Swapping side chains on a nanobody against a Bosea DnaA N-terminal domain-containing protein

The target is a DnaA N-terminal domain-containing protein from unclassified Bosea: MAVVPWYDEDDFADLLAIGGHDTDPRQSYQIWYRSAMQSVDDLLRAGNAVAFVTIKPQAYVTWLAGRENTPEMRRRYAEHLATEPREKADAAEANRLG

The starting binder is a nanobody, numbered sequentially along its chain: QVQLQESGGGLVQAGGSLRLSCAASERTFSDYDFGWFRQAPGREREFLAQIFVSIDETYYAESVKDRTTISRDNAKNTVYLEMNNLNADDTGIYFCAADKFDIFALTPEFDYWGQGTQVTVSS

Predicted complex (target, then binder):
């Protein structure tokens, strides 16, 4: 199972604004999106199953807790979300209803 | 593991054009995005153009986009830069660079660089 990070277009500018080694403001969402889709295609051709994980900037910054915004930390966060997405969704639903 | 060698530099008259080549080792040419940069003495290295070899897309720095073309020839494992309407500010060392895409990266981080080729624009 390969975990693949996903960013909504509206969130992409916020993600770059966190700062870090790879947050050059010249990168556009469309260039990232096309490159990400090619990477997913390469993973599938290599025989991997793929799980998409949407990364929301505010939740990610909270999880970072002052640590540096790096590709490795985004990988760790995506893997963290992949192990807990149902549990977080259920908790959020319960809080809204209570 | 990619090795890069630029060529095609030299003296060019103002208003003229440059055409540079970057030969890449053949081992995994299709696994890399390529970029062109330049550096004038006493200035920071400047991004010019990028070609996304996997998706055949291009991206240009705003300052040069109207007179610059990046392209590739897969049969020769070679990336090209063409720039027209040159002026003295275009003088510098031009570098080819390669980036192996990481899906967790937000922007390219070019890890492999050629030695560069000098371009001098005379008035």
């Amino acid at each position: 199972m390969a975990v693949v990070p996903w960013y909504d277009e509206d969130d992409f500018a916020d993600l770059l604004a966190i700062g870090g080694h790879d947050t050059d403001p010249r990168q556009s969402y469309q260039i990232w999106y096309r490159s990400a889709m090619q990477s997913v295609d390469d993973l599938l051709r290599a025989g991997n199953a793929v799980a998409f994980v949407t990364i929301k900037p505010q939740a990610y910054v909270t999880w970072l807790a002052g640590r540096e915004n790096t590709p490795e930390m985004r990988r760790r966060y995506a893997e963290h979300l992949a192990t807990e997405p149902r549990e977080k969704a259920d908790a959020a639903e319960a809080n809204r209803l209570g | 593991q990619v090795q890069l060698q630029e060529s095609g530099g030299g003296l060019v008259q103002a208003g003229g054009s440059l055409r540079l080549s970057c030969a890449a080792s053949e081992r995994t040419f299709s696994d890399y995005d390529f970029g062109w940069f330049r550096q004038a003495p006493g200035r920071e290295r400047e991004f010019l153009a990028q070609i996304f070899v996997s998706i055949d897309e291009t991206y240009y720095a705003e300052s040069v986009k109207d007179r610059t073309t990046i392209s590739r020839d897969n049969a020769k494992n070679t990336v090209y830069l063409e720039m027209n309407n040159l002026n003295a500010d275009d003088t510098g060392i031009y570098f080819c660079a390669a980036d192996k895409f990481d899906i967790f990266a937000l922007t390219p981080e070019f890890d492999y660089w050629g030695q560069g080729t000098q371009v001098t624009v005379s008035s």

All structures here are computed, and the effect of each swap is inferred from them rather than measured.

How would I to L at position 55 and E to S at position 57, both in the binder's CDR2, change its engagement with the target? They weaken predicted engagement relative to the parent, meaning the best design so far. The parent's I55 rests against target R34 and Q38, and its E57 forms a salt bridge with R34. The mutant has no reliable pose. Serine cannot replace that charge, but either swap could be responsible.

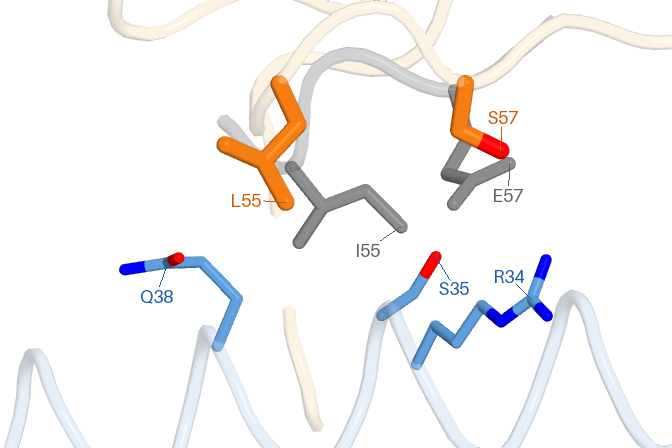
I to L at 55 and E to S at 57, overlaid on the parent's pose near target R34 and Q38, with old side chains gray, new ones orange and target residues blue. In every panel, a dashed line is a polar contact in that particular model; the text follows the consensus of the predictions, so the two can differ.

What's the effect of Y to Q at CDR2 position 59? Positive, by prediction, so this mutant becomes the parent. Glutamine gives up tyrosine's hydrogen bond to the target's R26 backbone but still touches I31. Binder I55 trades target Q38 for I31 and a backbone hydrogen bond with R34. The slimmer side chain may let CDR2 settle better against this helix.

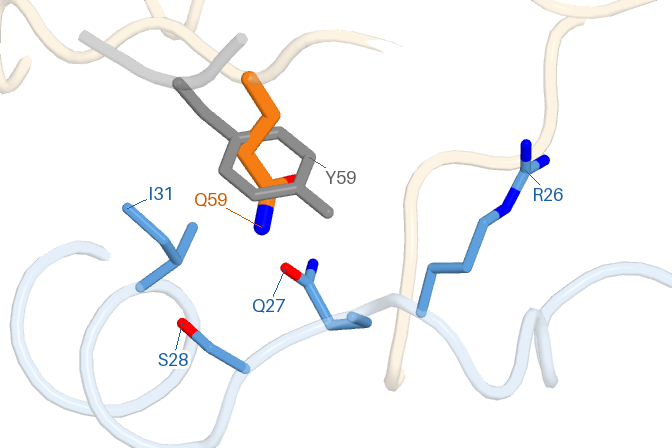
Y to Q at 59, with target R26, Q27 and I31.

Could I to Y at position 55 boost predicted affinity? No, it is predicted to reduce binding. Tyrosine still touches target R34 but loses the backbone hydrogen bond to it and the contact with I31, while framework F47 leaves target R26. The ring probably fits the helix less well than compact isoleucine.

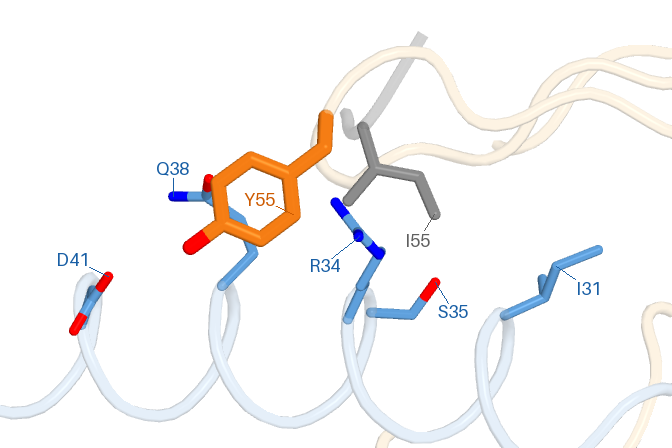
I to Y at 55, with target I31, R34 and Q38.

How would F to M at position 52 in CDR2 and I to N at position 103 in CDR3 change engagement? They greatly weaken it in the model. Methionine keeps phenylalanine's contact with target I31, but asparagine finds no lasting partner where isoleucine lay against target V4 and P5. Binder I55 and F104 also lose contacts. A polar amide plausibly suits that nonpolar patch poorly, though neither swap is tested alone.

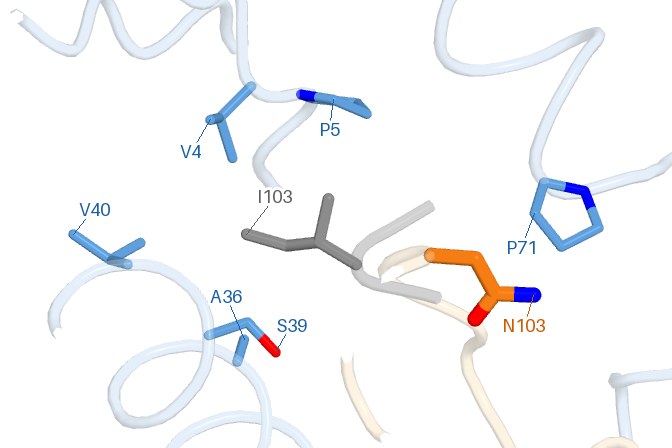
I to N at 103, with target V4, P5 and A36.

What's the effect of F to I at position 104 and E to P at position 109, both in CDR3? The predicted effect is negative. The parent's F104 spans target P5, P71, R74, R75 and A78. Isoleucine loses side-chain contact with R74 and A78, although it adds a backbone hydrogen bond with Y7. Proline keeps target H21 but drops D22. Thinner coverage at 104 may matter, as may proline's constraint on the loop.

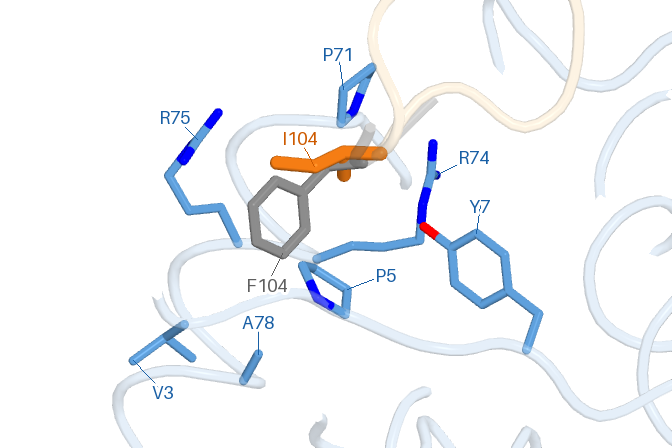
F to I at 104, with target P5, P71, R74 and A78.

Could L to Q at CDR3 position 106 boost modelled affinity? Yes, it is expected to boost binding, and the swap is kept. Leucine sits among target Y7, L15, L16 and R74. Glutamine lies against F12, L15 and L16 and hydrogen bonds to the backbones of F12 and L16, so this largely nonpolar site apparently can satisfy an amide. Binder Q59 also gains a hydrogen bond to target Q27.

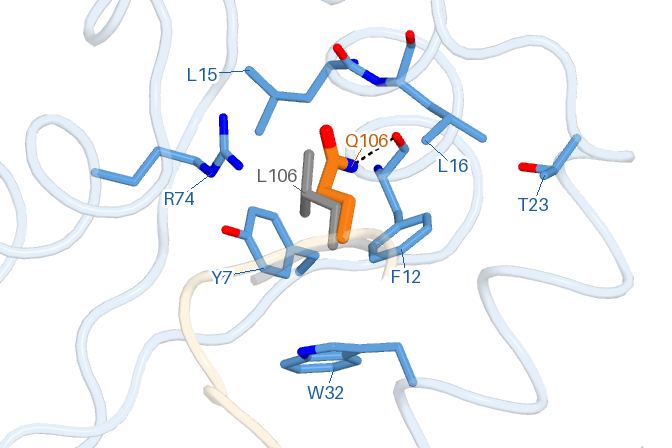
L to Q at 106, with target Y7, F12, L15 and L16.

How would D to W at position 102 and Q to M at position 106, both in CDR3, change engagement? They sharply weaken predicted engagement, leaving no dependable pose. Tryptophan cannot make D102's salt bridge with target R75, and methionine cannot supply Q106's side-chain hydrogen bonds. Either loss, or tryptophan's bulk, could be the cause.

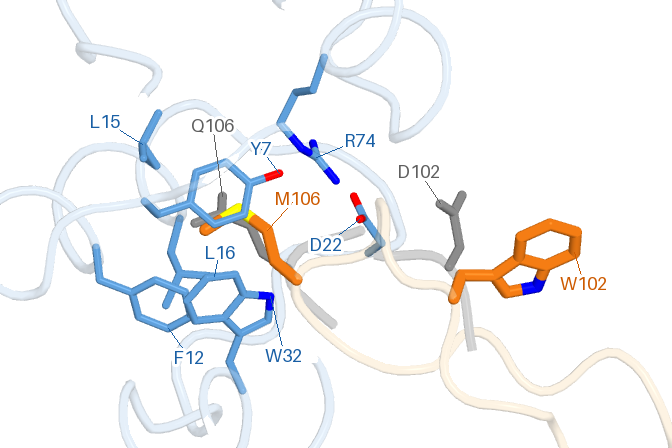
Q to M at 106 and D to W at 102, with target F12, L16 and R74.

What's the effect of Q to Y at position 59? Negative, the model says. Tyrosine touches target Q27 and I31 as glutamine does, but lacks the hydrogen bond to Q27. Binder I55 also loses its backbone bond with target R34, and T107 its bond to H21, suggesting that the ring disturbs the fit beyond its own site.

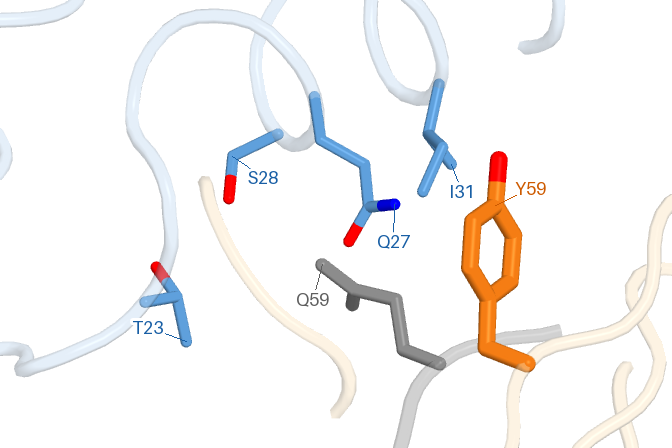
Q to Y at 59, with target Q27 and I31.

Could E to L at position 57 in CDR2 and A to V at position 105 in CDR3 boost computed affinity? No, they are predicted to reduce binding a great deal, and the mutant cannot be placed with confidence. Leucine removes the salt bridge with target R34, while valine adds bulk where alanine meets target P71. Lost charge and crowding are both plausible explanations.

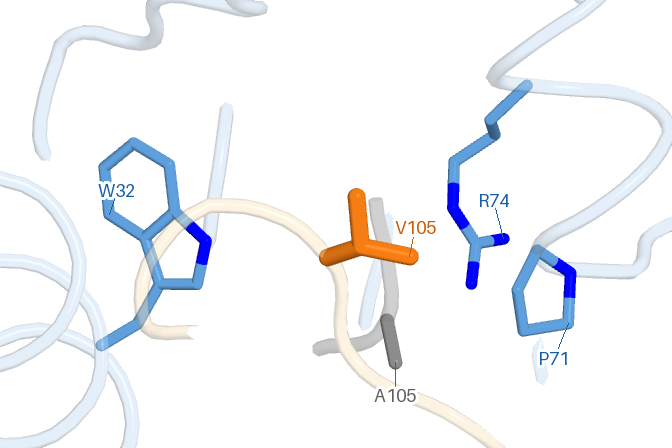
A to V at 105, overlaid on the parent's pose near target W32, P71 and R74.

How would T to I at CDR3 position 107 change engagement? It weakens modelled engagement severely, and no trustworthy pose emerges. The parent's threonine hydrogen bonds to target H21, which isoleucine's side chain cannot do. In this parent, with Q106 next door, the loop may depend on that bond.

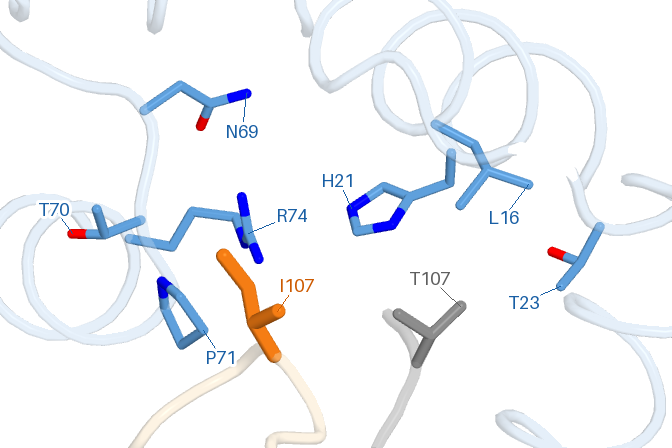
T to I at 107, overlaid on the parent's pose near target L16, H21 and T23.

What's the effect of F to L at position 52 and E to I at position 57? Strongly negative, as computed. Leucine only grazes target I31, which phenylalanine contacts steadily, and isoleucine touches target R34 without pairing with its charge. The binder shifts, and its Q59 and F101 leave target Q27 and W32. Both swaps seem to loosen CDR2's hold, in unknown shares.

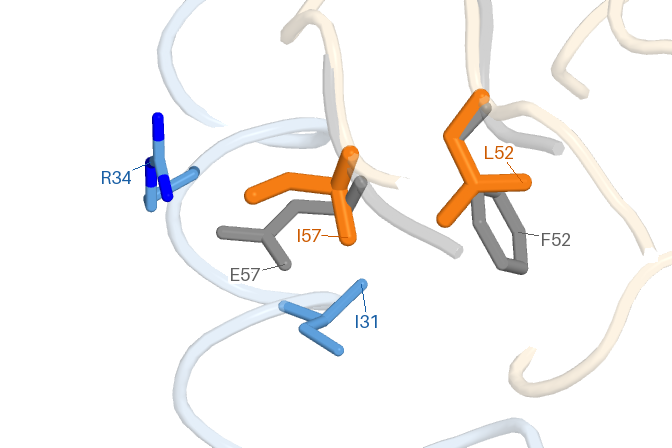
E to I at 57 and F to L at 52, with target I31 and R34.

Could Q to L at position 106 together with T to I at position 107 boost predicted affinity? Yes, the pair improves modelled binding, and both swaps carry forward. They give up their side-chain hydrogen bonds, but leucine nestles among target Y7, F12, L15, L16 and R74, and isoleucine reaches H21, D24 and Q27. Binder F47 and Q50 pick up target R26. Beside T107, leucine ranks below glutamine, and beside Q106, isoleucine ranks far below threonine, so these positions appear coupled. Two nonpolar neighbors may seat the loop in a way that one cannot.

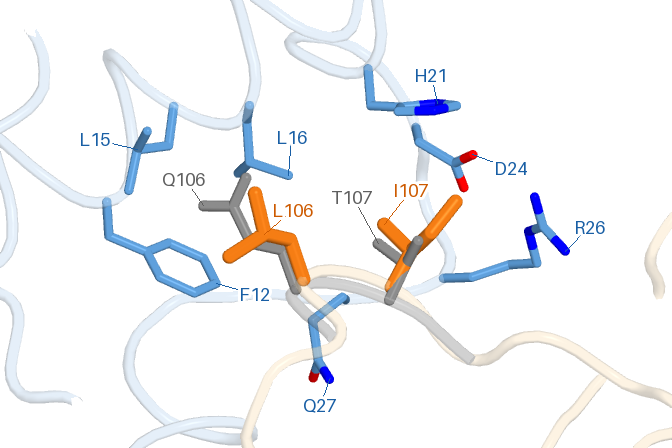
Q to L at 106 and T to I at 107, with target F12, L16, H21 and Q27.

How would F to V at position 52 in CDR2 and F to L at position 101 in CDR3 change engagement? They weaken predicted engagement drastically, with no credible pose. The parent's rings lie along one target helix, F52 on I31 and F101 on S35, A36 and S39. Smaller side chains may leave gaps there, though the two effects cannot be separated.

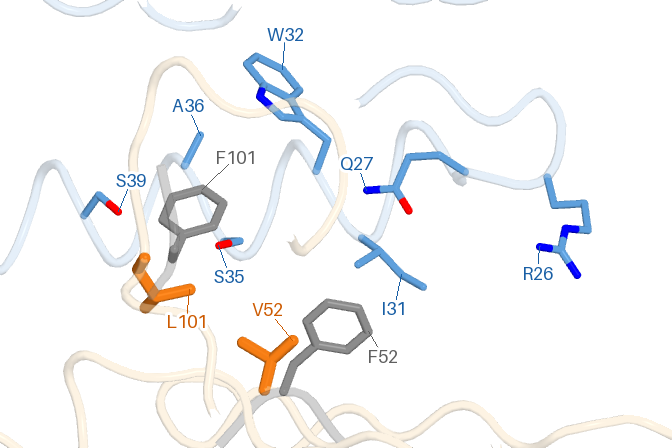
F to L at 101 and F to V at 52, with target I31, S35, A36 and S39.

What's the effect of F to Y at position 101 and I to Y at position 103? Very negative in the prediction, and the pose is uncertain. The parent's F101 and I103 share target A36, with I103 also touching P5 and W32. An added hydroxyl at 101 and a ring at 103 may overfill this space, but either alone might be enough.

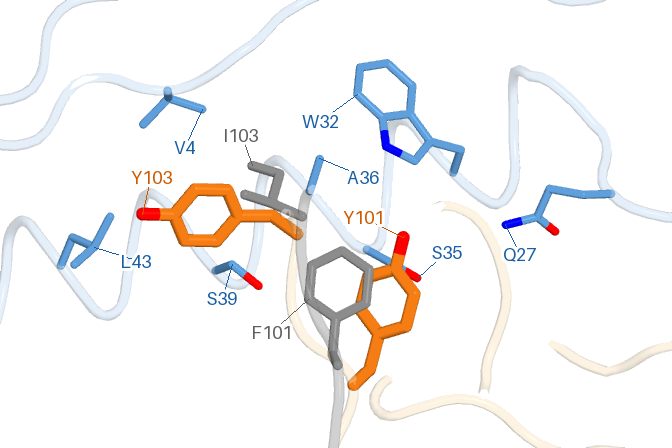
I to Y at 103 and F to Y at 101, with target V4, W32 and A36.

Could D to H at position 99 and F to W at position 104, both in CDR3, boost modelled affinity? Yes, they are predicted to boost binding, and this mutant is the new parent. Tryptophan keeps all of phenylalanine's contacts and extends to V3 and V4 on the target's strand. Position 99 has no persistent target contact before or after. The broader ring is the more visible explanation, but an indirect contribution from histidine remains possible.

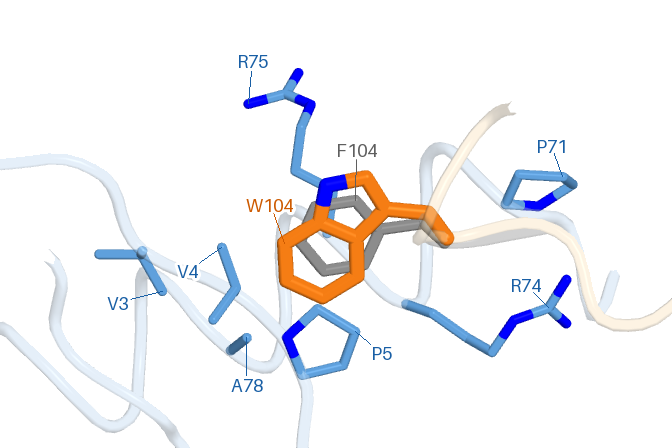
F to W at 104, with target V3, V4, P5 and R74.

How would Q to Y at position 59 change engagement in this parent? It greatly weakens computed engagement. Glutamine now hydrogen bonds to the backbones of target P25 and Q27, whereas tyrosine merely touches Q27 and I31. Binder F47 loses target P25 and R26, and Q50 loses its bond to R26. Glutamine seems to help hold this target loop against several binder residues.

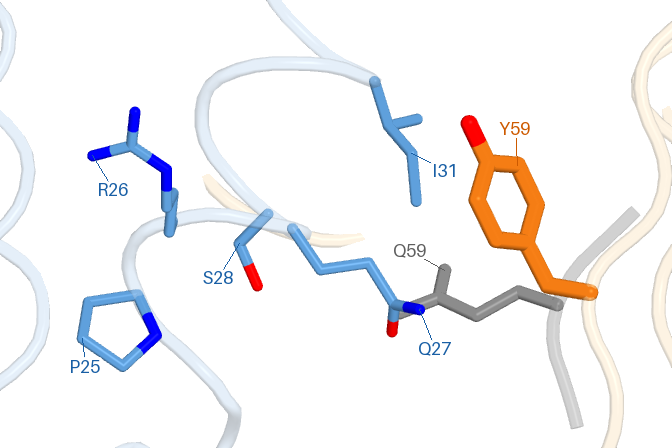
Q to Y at 59, with target P25, R26, Q27 and I31.

What's the effect of F to V at position 29 in CDR1 along with Q to Y at position 59? The predicted effect is strongly negative. Neither residue at 29 steadily touches the target. Tyrosine meets target Q27, Q30, I31 and R34, but glutamine's hydrogen bonds vanish, as do the same F47 and Q50 contacts. Tyrosine alone is enough for a large drop, and valine does not rescue it.

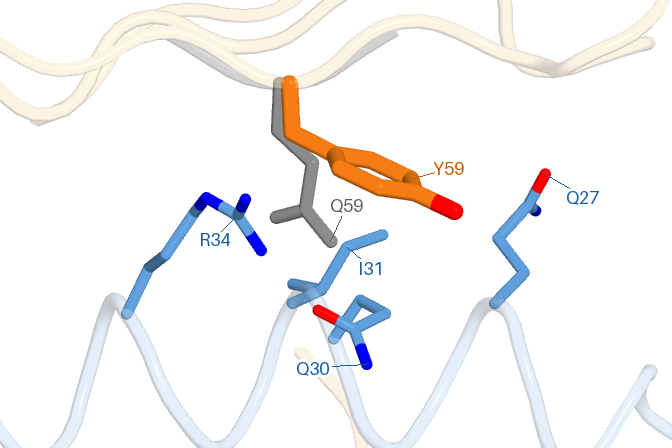
Q to Y at 59, with the parent overlaid on the mutant's pose near target Q27, Q30, I31 and R34.

Could F to I at position 52 boost computed affinity? No, it is expected to reduce binding substantially. Isoleucine still touches target I31, so the local contact explains little. Despite new contacts elsewhere, binder F47 loses target P25 and R26, and Q50 its bond to R26. The flat ring may help set the binder's angle, consistent with the poor showing of every mutant that replaces it.

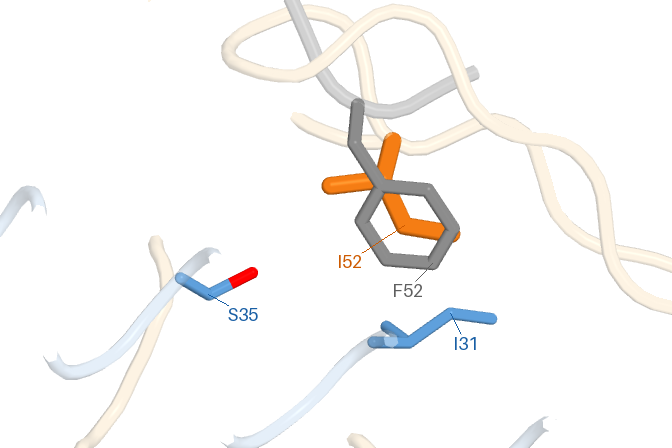
F to I at 52, with target I31 and S35.

The best design overall, predicted to bind far better than the start, carries Q59, H99, W104 and I107, with leucine restored at 106: QVQLQESGGGLVQAGGSLRLSCAASERTFSDYDFGWFRQAPGREREFLAQIFVSIDETQYAESVKDRTTISRDNAKNTVYLEMNNLNADDTGIYFCAAHKFDIWALIPEFDYWGQGTQVTVSS

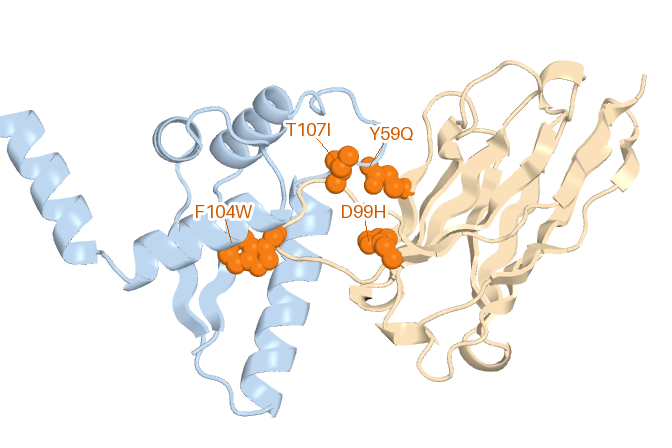
The final complex, with the target pale blue, the binder pale orange and side chains that differ from the start as orange spheres.

The predictions favor a largely nonpolar CDR3. Binder F101 and I103 cover the target helix around W32 and A36, and a broad aromatic at 104 spans the V3 to P5 strand and the P71 to A78 helix. L106 and I107 are favored as a pair, at the target's F12, L15 and L16 patch and the adjoining loop. In CDR2, the predictions favor an aromatic at 52 against target I31, isoleucine at 55, an acid at 57 facing R34, and glutamine at 59 bonding to the P25 to Q27 backbone, alongside binder F47 and Q50.

They disfavor tyrosine at 55 or 59, isoleucine at 52, and mixing a polar with a nonpolar residue at 106 and 107 as Q106 with I107 does. Removing the charge at 57 or 102, replacing F101 or I103, shrinking 104 and enlarging 105 also look risky, though that evidence comes only from double swaps.